Student: The target is a nucleotidase from Clostridia, with this sequence: MGINIGIDIDGTVTDPYGFIPFLNEIFGKNITKEQYTTLDWEQLYGTVEGDFYINFDNNYSYTYEAAEPAEFAVDVIKKLEQSDDINVYFVTARRECLKEITEKWFDKYGINADNIYLLGPVKKSGKALELGCNIFIEDDPNNAMDIAKNGIGVLLIDTNYNKDVECDNITRVRNWKEIDEFISNKLK

The starting design is a 91-residue minibinder: QTVEEVARLVEGQDEQGRLQTLPRILRQMQQLANATDADDKEIKLAIIEETVDTYREFMAAARAGDEERQKEVVVEAQRLLQEWEARLAAQ

The predicted pose of the binder on its target:
């Protein structure tokens, strides 16, 4: 009877374009929102010694604390958390080293931090299946396709970097207000 | 690098130069947080919070076109870094 909702963090709970100012400043670039058409940061900002994302997390993880929520995200998530018919799970590619920053960020915005799963490089579809997710909310095109192919309905937040995604199990939404409407209708 | 050295450096910089100097100092703050014992969560998070506050103050000054405030923030970032370095070294 209840609904199990998996929610990505970066680009879903947080502003999809919120890292652009940090990345421009750190790497000396002027990438615009219109130019941010891939989540492959090496393509946009250049290579670094070693793995780009491990290097980023080691040197610039304060940017995760500084991240701003996506519009309406906090309000809608709090509404979902208050429903007896809904279980909310946060399933993120953030690595374990970001646990404290992530929990602090959730506490700052009043979001329950008890159900955060930091998977690092592990695919989200396995955890989403284990948790029994009926709906998964994502912005990343590869994660959305992987989850959808495993039979879980995906709400994909429309962005400049996921325009090519089409799949029967994927419903494209503009923002968290449309997510709220979708879930509210499903409960009826 | 000392507070006096950073103050002299930023006096000769334009906004682009300050945008290069600030991330270097903030990365050093991050490295102090990384080096903090995992059991000292409050210290680690305090360093991160000050790093974020410094970044936000600089970006507000940049949006306002306030070059003098930008310089002040970069110098204050260096002071905070050195204060944390001293505190952690005393342990």
């Amino acid at each position: 009877m209840g609904i199990n909702i998996g929610i990505d963090i970066d680009g879903t709970v947080t502003d999809p374009y919120g890292f652009i100012p940090f990345l421009n400043e750190i790497f000396g670039k002027n990438i615009t929102k219109e130019q941010y058409t891939t989540l492959d940061w090496e393509q946009l900002y250049g290579t670094v010694e070693g793995d780009f994302y491990i290097n980023f997390d080691n040197n610039y993880s304060y940017t995760y604390e500084a991240a701003e929520p996506a519009e309406f995200a906090v309000d809608v998530i709090k509404k979902l958390e208050q429903s007896d018919d809904i279980n909310v799970y946060f399933v993120t590619a953030r690595r374990e080293c970001l646990k404290e920053i992530t929990e602090k960020w959730f506490d700052k915005y009043g979001i329950n931090a008890d159900n955060i799963y930091l998977l690092g490089p592990v695919k989200k579809s396995g955890k989403a299946l284990e948790l029994g997710c009926n709906i998964f909310i994502e912005d990343d095109p590869n994660n959305a396709m992987d989850i959808a192919k495993n039979g879980i309905g995906v709400l994909l937040i429309d962005t400049n970097y996921n325009k090519d995604v089409e799949c029967d199990n994927i419903t494209r939404v503009r923002n968290w207000k449309e997510i709220d409407e979708f879930i509210s209708n499903k409960l009826k | 690098q000392t507070v006096e050295e950073v103050a002299r450096l930023v006096e000769g910089q334009d906004e682009q130069g300050r945008l290069q100097t600030l991330p270097r100092i903030l990365r050093q703050m991050q490295q102090l947080a990384n080096a903090t014992d995992a059991d000292d969560k409050e210290i680690k998070l305090a360093i991160i919070e000050e790093t974020v506050d410094t970044y936000r103050e600089f970006m507000a000054a940049a949006r306002a076109g306030d070059e003098e405030r930008q310089k002040e923030v970069v110098v204050e970032a260096q002071r905070l870094l050195q204060e944390w370095e001293a505190r952690l070294a005393a342990q």

Where does it sit on the target?

Tutor: On a mostly helical surface, where the target's aromatic F22, Y60 and Y62 lie among acidic residues such as E25, E65 and E100. The binder faces it with helices 2 and 3. Every structure and binding outcome here is a computational prediction, not a measurement.

Student: Is Q30R in the binder enhancing, neutral or detrimental for predicted affinity?

Tutor: Detrimental. Q30, on helix 2, rests against the target's N59 and S61, hydrogen bonding to the S61 side chain and the backbone of S61 and Y62. With arginine, the binder has no reliable placement. The longer side chain probably cannot reproduce those bonds, and Q30 stays.

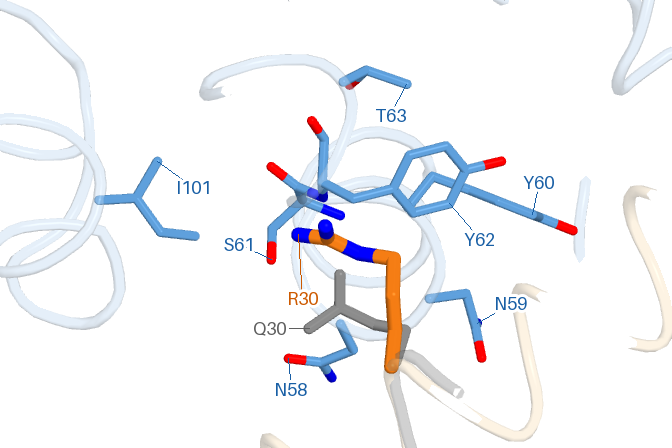
Q30R overlaid on the earlier pose, with the old side chain gray, the new one orange, and target residues including N59, S61 and Y62 blue. Each close-up shows one of several predicted models, with close polar atoms joined by dashes; the text goes by what most predictions agree on, which may be fewer bonds.

Student: Would P23R with F58N tighten or loosen the modelled grip?

Tutor: Loosen it. P23, on helix 2, touches the target's E25, while F58, on helix 3, has no consistent target contact. The variant's pose is uncertain. Losing phenylalanine might disturb the binder's own packing, but neither substitution can be blamed alone.

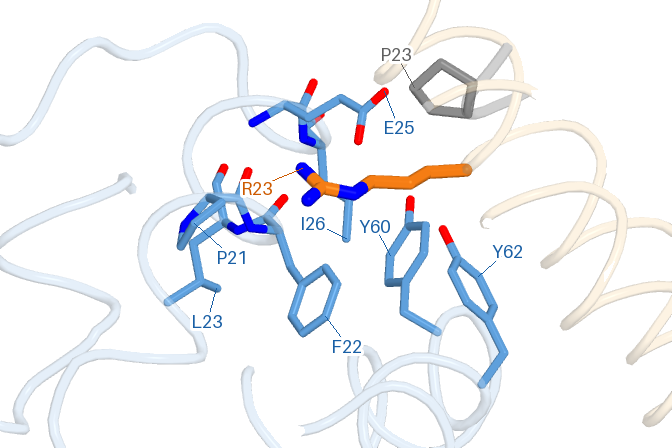
P23R overlaid on the earlier pose, near target P21, F22 and E25.

Student: After R27H, does predicted binding go down?

Tutor: Yes, it goes down. R27, on helix 2, lies against the target's N59 and Y60, and the histidine version finds no convincing pose. Histidine may be too short and rigid to cover that surface.

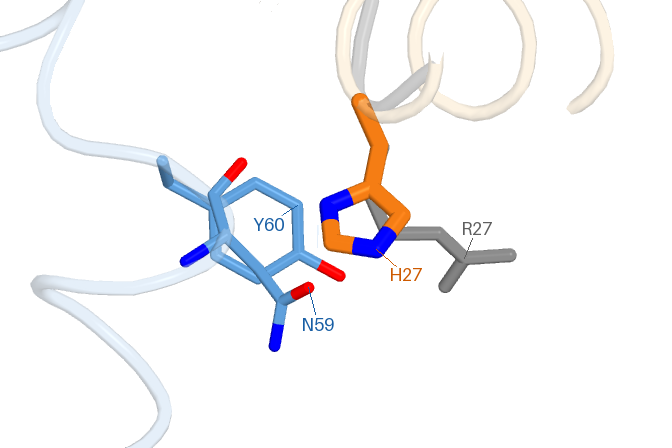
R27H overlaid on the earlier pose, beside target N59 and Y60.

Student: Is the V52W version expected to bind better than the best design so far?

Tutor: No, it is predicted to be poorer, so the starting design still leads. V52, on helix 3, nestles against the target's Y62, E65 and A66. Tryptophan leaves the docking uncertain, plausibly because there is too little room for its rings.

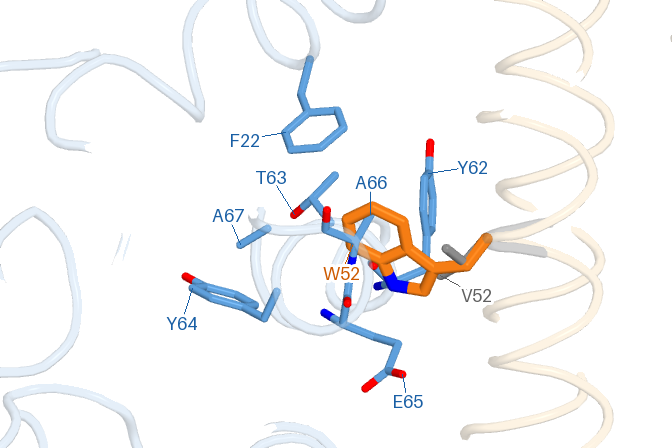
V52W overlaid on the earlier pose, near target Y62, E65 and A66.

Student: How would you classify the effect of K41R on computed affinity?

Tutor: Enhancing. K41, on helix 3, contacts the target's E100. Arginine keeps that contact and adds a salt bridge to the target's E103. Its longer reach and broad charged group likely suit this acidic patch. K41R is carried forward.

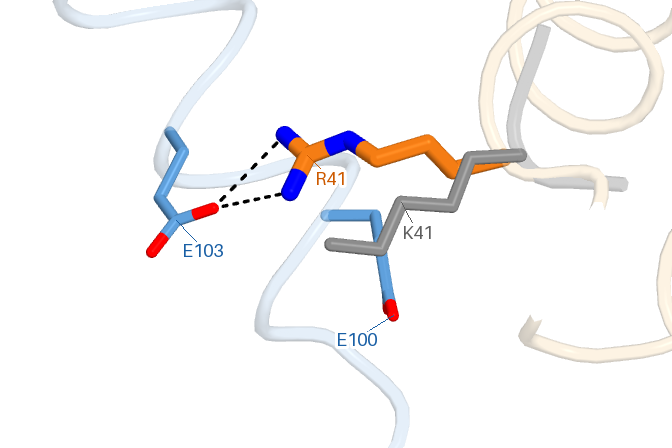
K41R beside target E100 and E103.

Student: Would I48N with T51I tighten or loosen the predicted hold?

Tutor: Loosen it greatly. Both original residues sit on helix 3 and touch the target's Y62, with I48 also meeting E65. The variant cannot be placed confidently. One substitution removes a hydrophobic side chain and the other adds one, and this design cannot separate their effects.

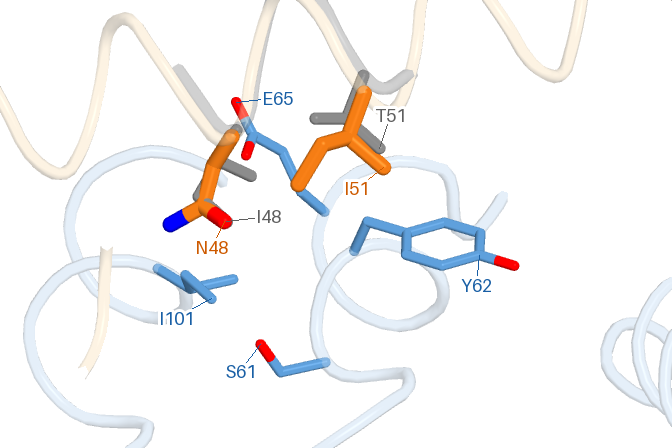
I48N and T51I with target S61, Y62, E65 and I101.

Student: With R27S and R41Y, does modelled binding drop?

Tutor: Yes, sharply, and no dependable pose remains. R27 lies along the target's N59 and Y60, while R41 meets E100 and pairs with E103. Serine offers little reach and tyrosine cannot form a salt bridge, so either could contribute. Both arginines stay.

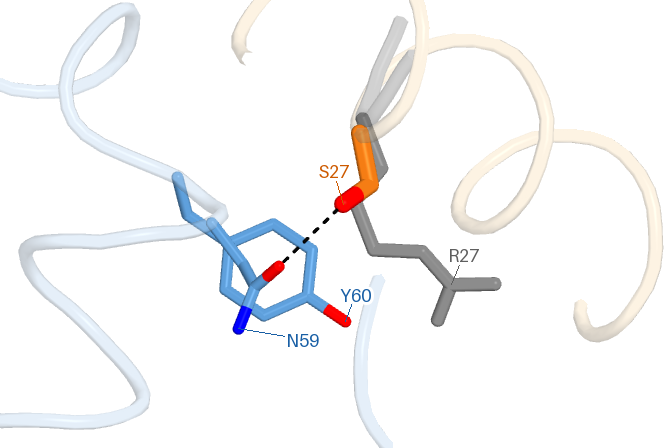
R27S beside target N59 and Y60.

Student: Does Q20M make a better predicted binder than the best design so far?

Tutor: No, a much poorer one. Q20, on helix 2, has no persistent contact with the target, yet the methionine version lacks a trustworthy pose. The contacts do not explain this result.

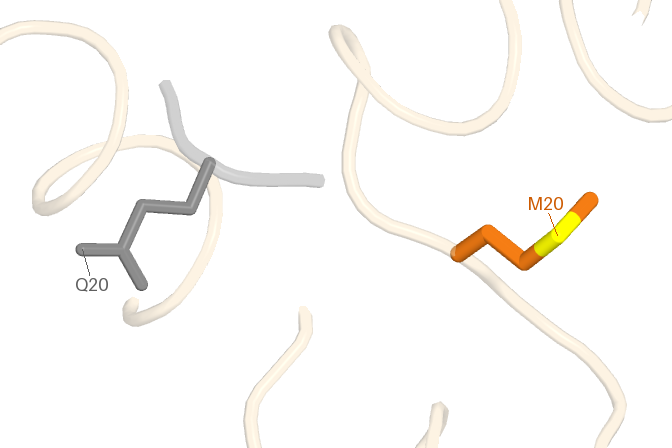
Q20M overlaid on the earlier pose, with no target residue near enough to draw.

Student: Is I48N alone enhancing, neutral or detrimental for predicted affinity?

Tutor: Strongly detrimental. Isoleucine fits against the target's Y62 and E65, whereas asparagine leaves the binder without a clear position. A polar amide is probably a poor replacement for hydrocarbon beside that ring. This substitution could be enough to account for the earlier loss when it was paired with T51I.

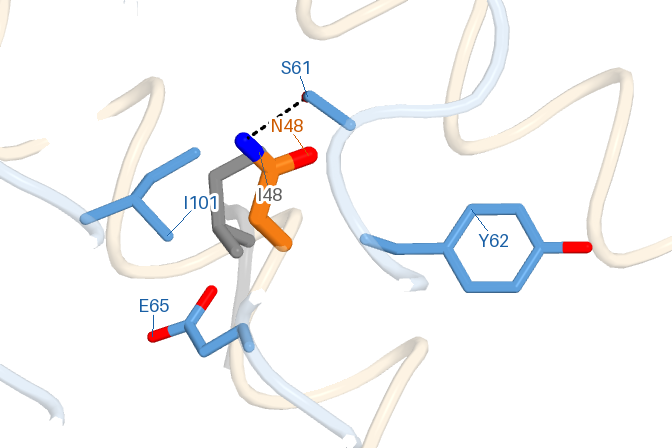
I48N among target S61, Y62, E65 and I101.

Student: Would L45R with V52Y tighten or loosen the computed grip?

Tutor: Loosen it a great deal. L45, on helix 3, leans on the target's E100, I101 and K104, and V52 on Y62, E65 and A66. No reliable pose emerges. Tyrosine may crowd position 52, as suspected for tryptophan, but arginine near the target's K104 could also be unfavorable.

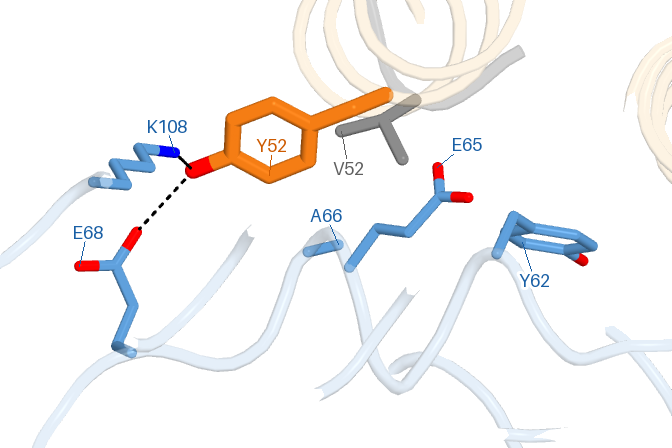
V52Y near target Y62, E65, A66, E68 and K108.

Student: After I43G and Y55R, does predicted binding go down?

Tutor: No, it goes up instead. Both are on helix 3, where position 43 has no steady target contact before or after. Y55 touches the target's F22 and E25; arginine keeps the F22 contact and forms a salt bridge with E25. The binder's Q30 also gains contact with the target's Y60. Meanwhile, the binder's Q31 and R56 lose hydrogen bonds to the target backbone at N58 and A66 respectively, and R56 loses its salt bridge to E68. The new charge pair may outweigh those losses, though neither substitution is isolated. Both are carried forward.

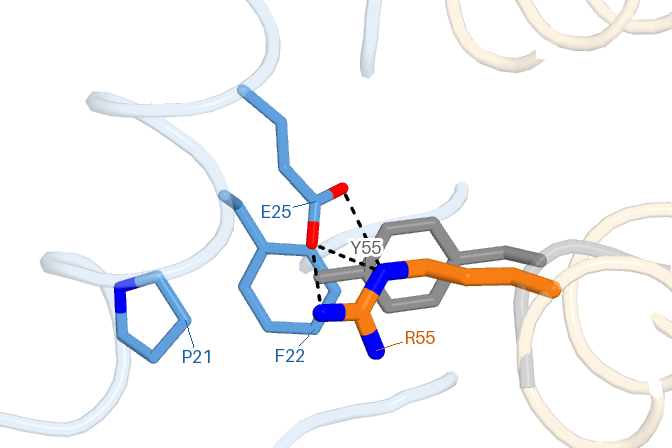
Y55R beside target P21, F22 and E25.

Student: On this updated design, how would you classify the effect of I48N on modelled affinity?

Tutor: Strongly detrimental again. I48 still contacts the target's Y62 and E65, and asparagine again leaves the pose unresolved. The apparent need for a hydrophobic residue here survives the changes at 43 and 55.

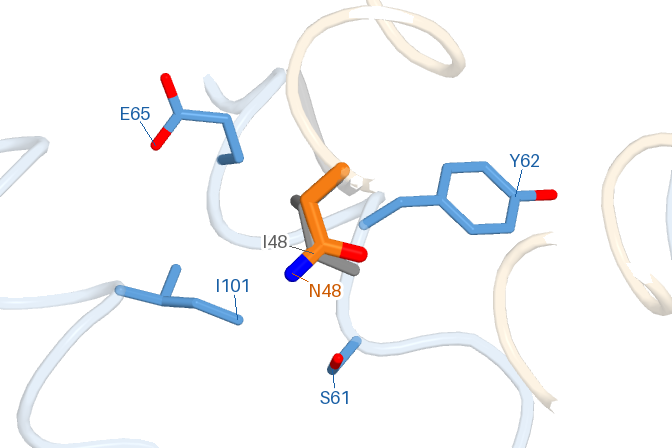
I48N overlaid on the earlier pose, near target Y62, E65 and I101.

Student: Would N34E with R55M tighten or loosen the predicted grip?

Tutor: Loosen it severely. N34, on helix 2, hydrogen bonds to the target's N58 backbone, and R55 touches F22 and pairs with E25. The variant has no credible placement. Glutamate cannot donate a hydrogen bond as asparagine can, and methionine has no charge, so either change might matter.

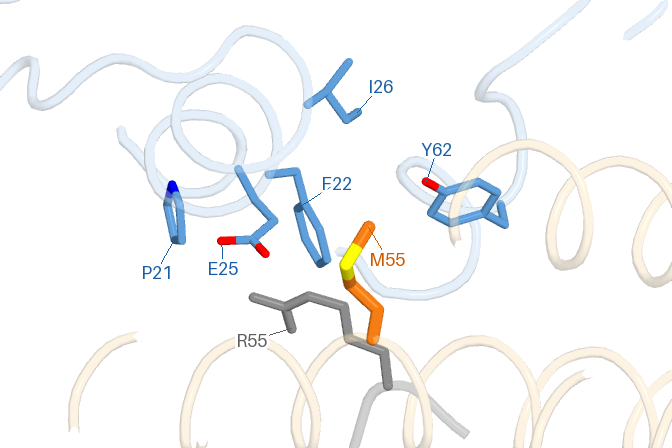
R55M near target F22, E25 and Y62.

Student: Is the T51I version expected to bind better than the best design so far?

Tutor: Yes, it is the better predicted binder. Threonine and isoleucine both contact the target's Y62, but isoleucine replaces a hydroxyl with more hydrocarbon, which likely suits the ring. The gain comes although the binder's Q30 loses contact with the target's Y60, and it further implicates I48N in their earlier pairing. T51I is kept.

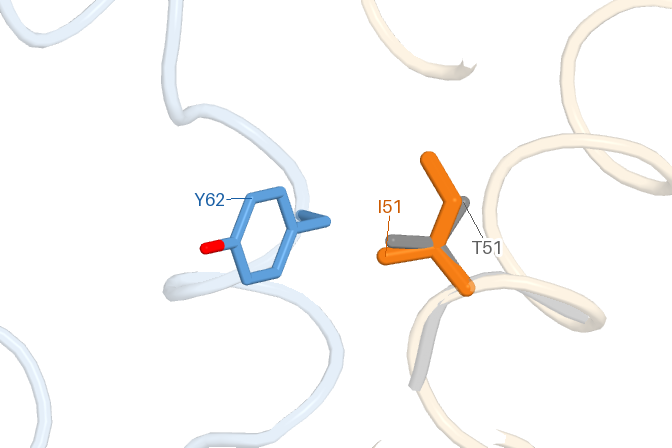
T51I beside target Y62.

Student: After P23L, does computed binding fall?

Tutor: No, it rises. In the best design so far, P23 only grazes the target's E25. Leucine makes fuller contact there, and the binder's I48 gains contact with the target's I101. Leucine may fill the space better, and it generally suits a helix better than proline. P23L is kept.

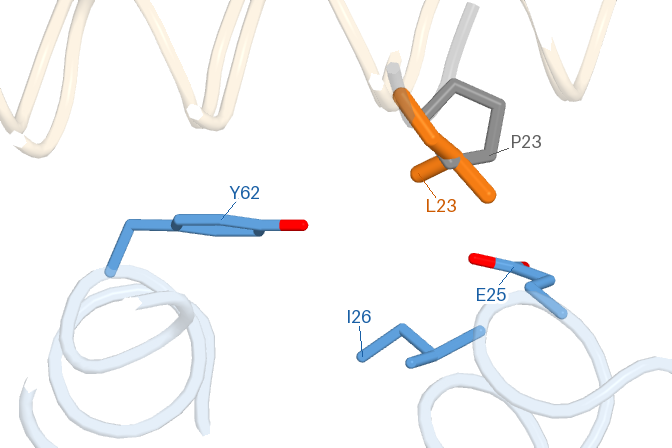
P23L with target E25, I26 and Y62.

Student: Are V52G and R55Y together enhancing, neutral or detrimental for predicted affinity?

Tutor: Enhancing, and the pose shifts. Valine contacts the target's Y62, E65 and A66, while glycine merely brushes E65 and A66. The restored Y55 gives up the E25 salt bridge but rests on F22 and A66. On helix 2, L23 gains the target's P21 and F22, and L26 gains Y62, while R27 loses N59 and Q30 loses its packing and side-chain hydrogen bond with S61. Removing bulk at 52 may let the helices settle differently, but the credit cannot be divided. Both substitutions are carried forward.

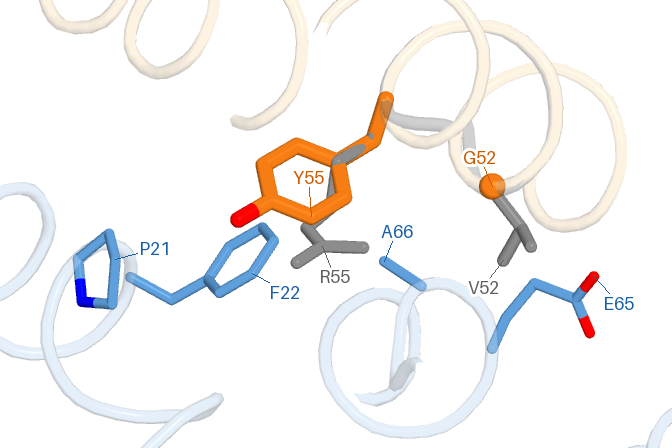
R55Y and V52G, with the old binder overlaid on the new pose, near target P21, F22, E65 and A66.

Student: Would Y55V tighten or loosen the modelled hold?

Tutor: Loosen it. Valine still touches the target's F22 and A66, but the binder's L26 loses contact with the target's Y62. The smaller side chain probably covers less surface and supports this pose less well. Y55 stays.

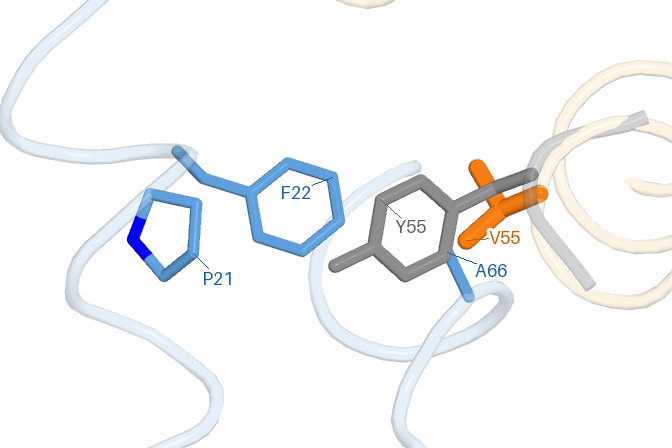
Y55V beside target P21, F22 and A66.

Student: Which design is best overall?

Tutor: The one carrying P23L, K41R, I43G, T51I and V52G, with position 55 back at its original tyrosine. Its predicted binding is far better than the starting design's, and its interface is modelled with confidence.

Its sequence is: QTVEEVARLVEGQDEQGRLQTLLRILRQMQQLANATDADDREGKLAIIEEIGDTYREFMAAARAGDEERQKEVVVEAQRLLQEWEARLAAQ

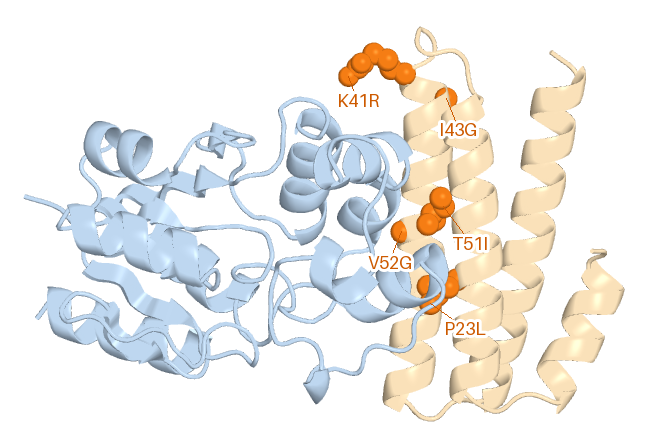
The whole final complex, with the target pale blue, the binder pale orange, and side chains that differ from the start as orange spheres.

Student: What does this target want from a binder?

Tutor: The predictions favor hydrophobic side chains around the target's Y62, supplied by the binder's L26, I48 and I51. Nearby, they favor leucine at 23 and a large residue at 55 against the target's F22. Tyrosine and arginine at 55 each appear in improved designs, while valine fares worse than tyrosine.

They also favor keeping the binder's amides Q30 and N34, which hydrogen bond to the target backbone, although N34 is never changed alone. Long positive side chains suit the acidic surroundings: in the best design, the binder's R27, R41, R56 and R63 pair with the target's E25, E100, E65 and E68 respectively. Of these, only 27 and 41 are supported by single substitutions. The binder's E49 and D53 pair with the target's K108.

The predictions argue against asparagine at 48, arginine at 30, histidine at 27 and, for unclear reasons, methionine at 20. They also favor keeping position 52 small and avoiding bulky aromatic rings there, with the caveat that glycine is seen only alongside the return of Y55.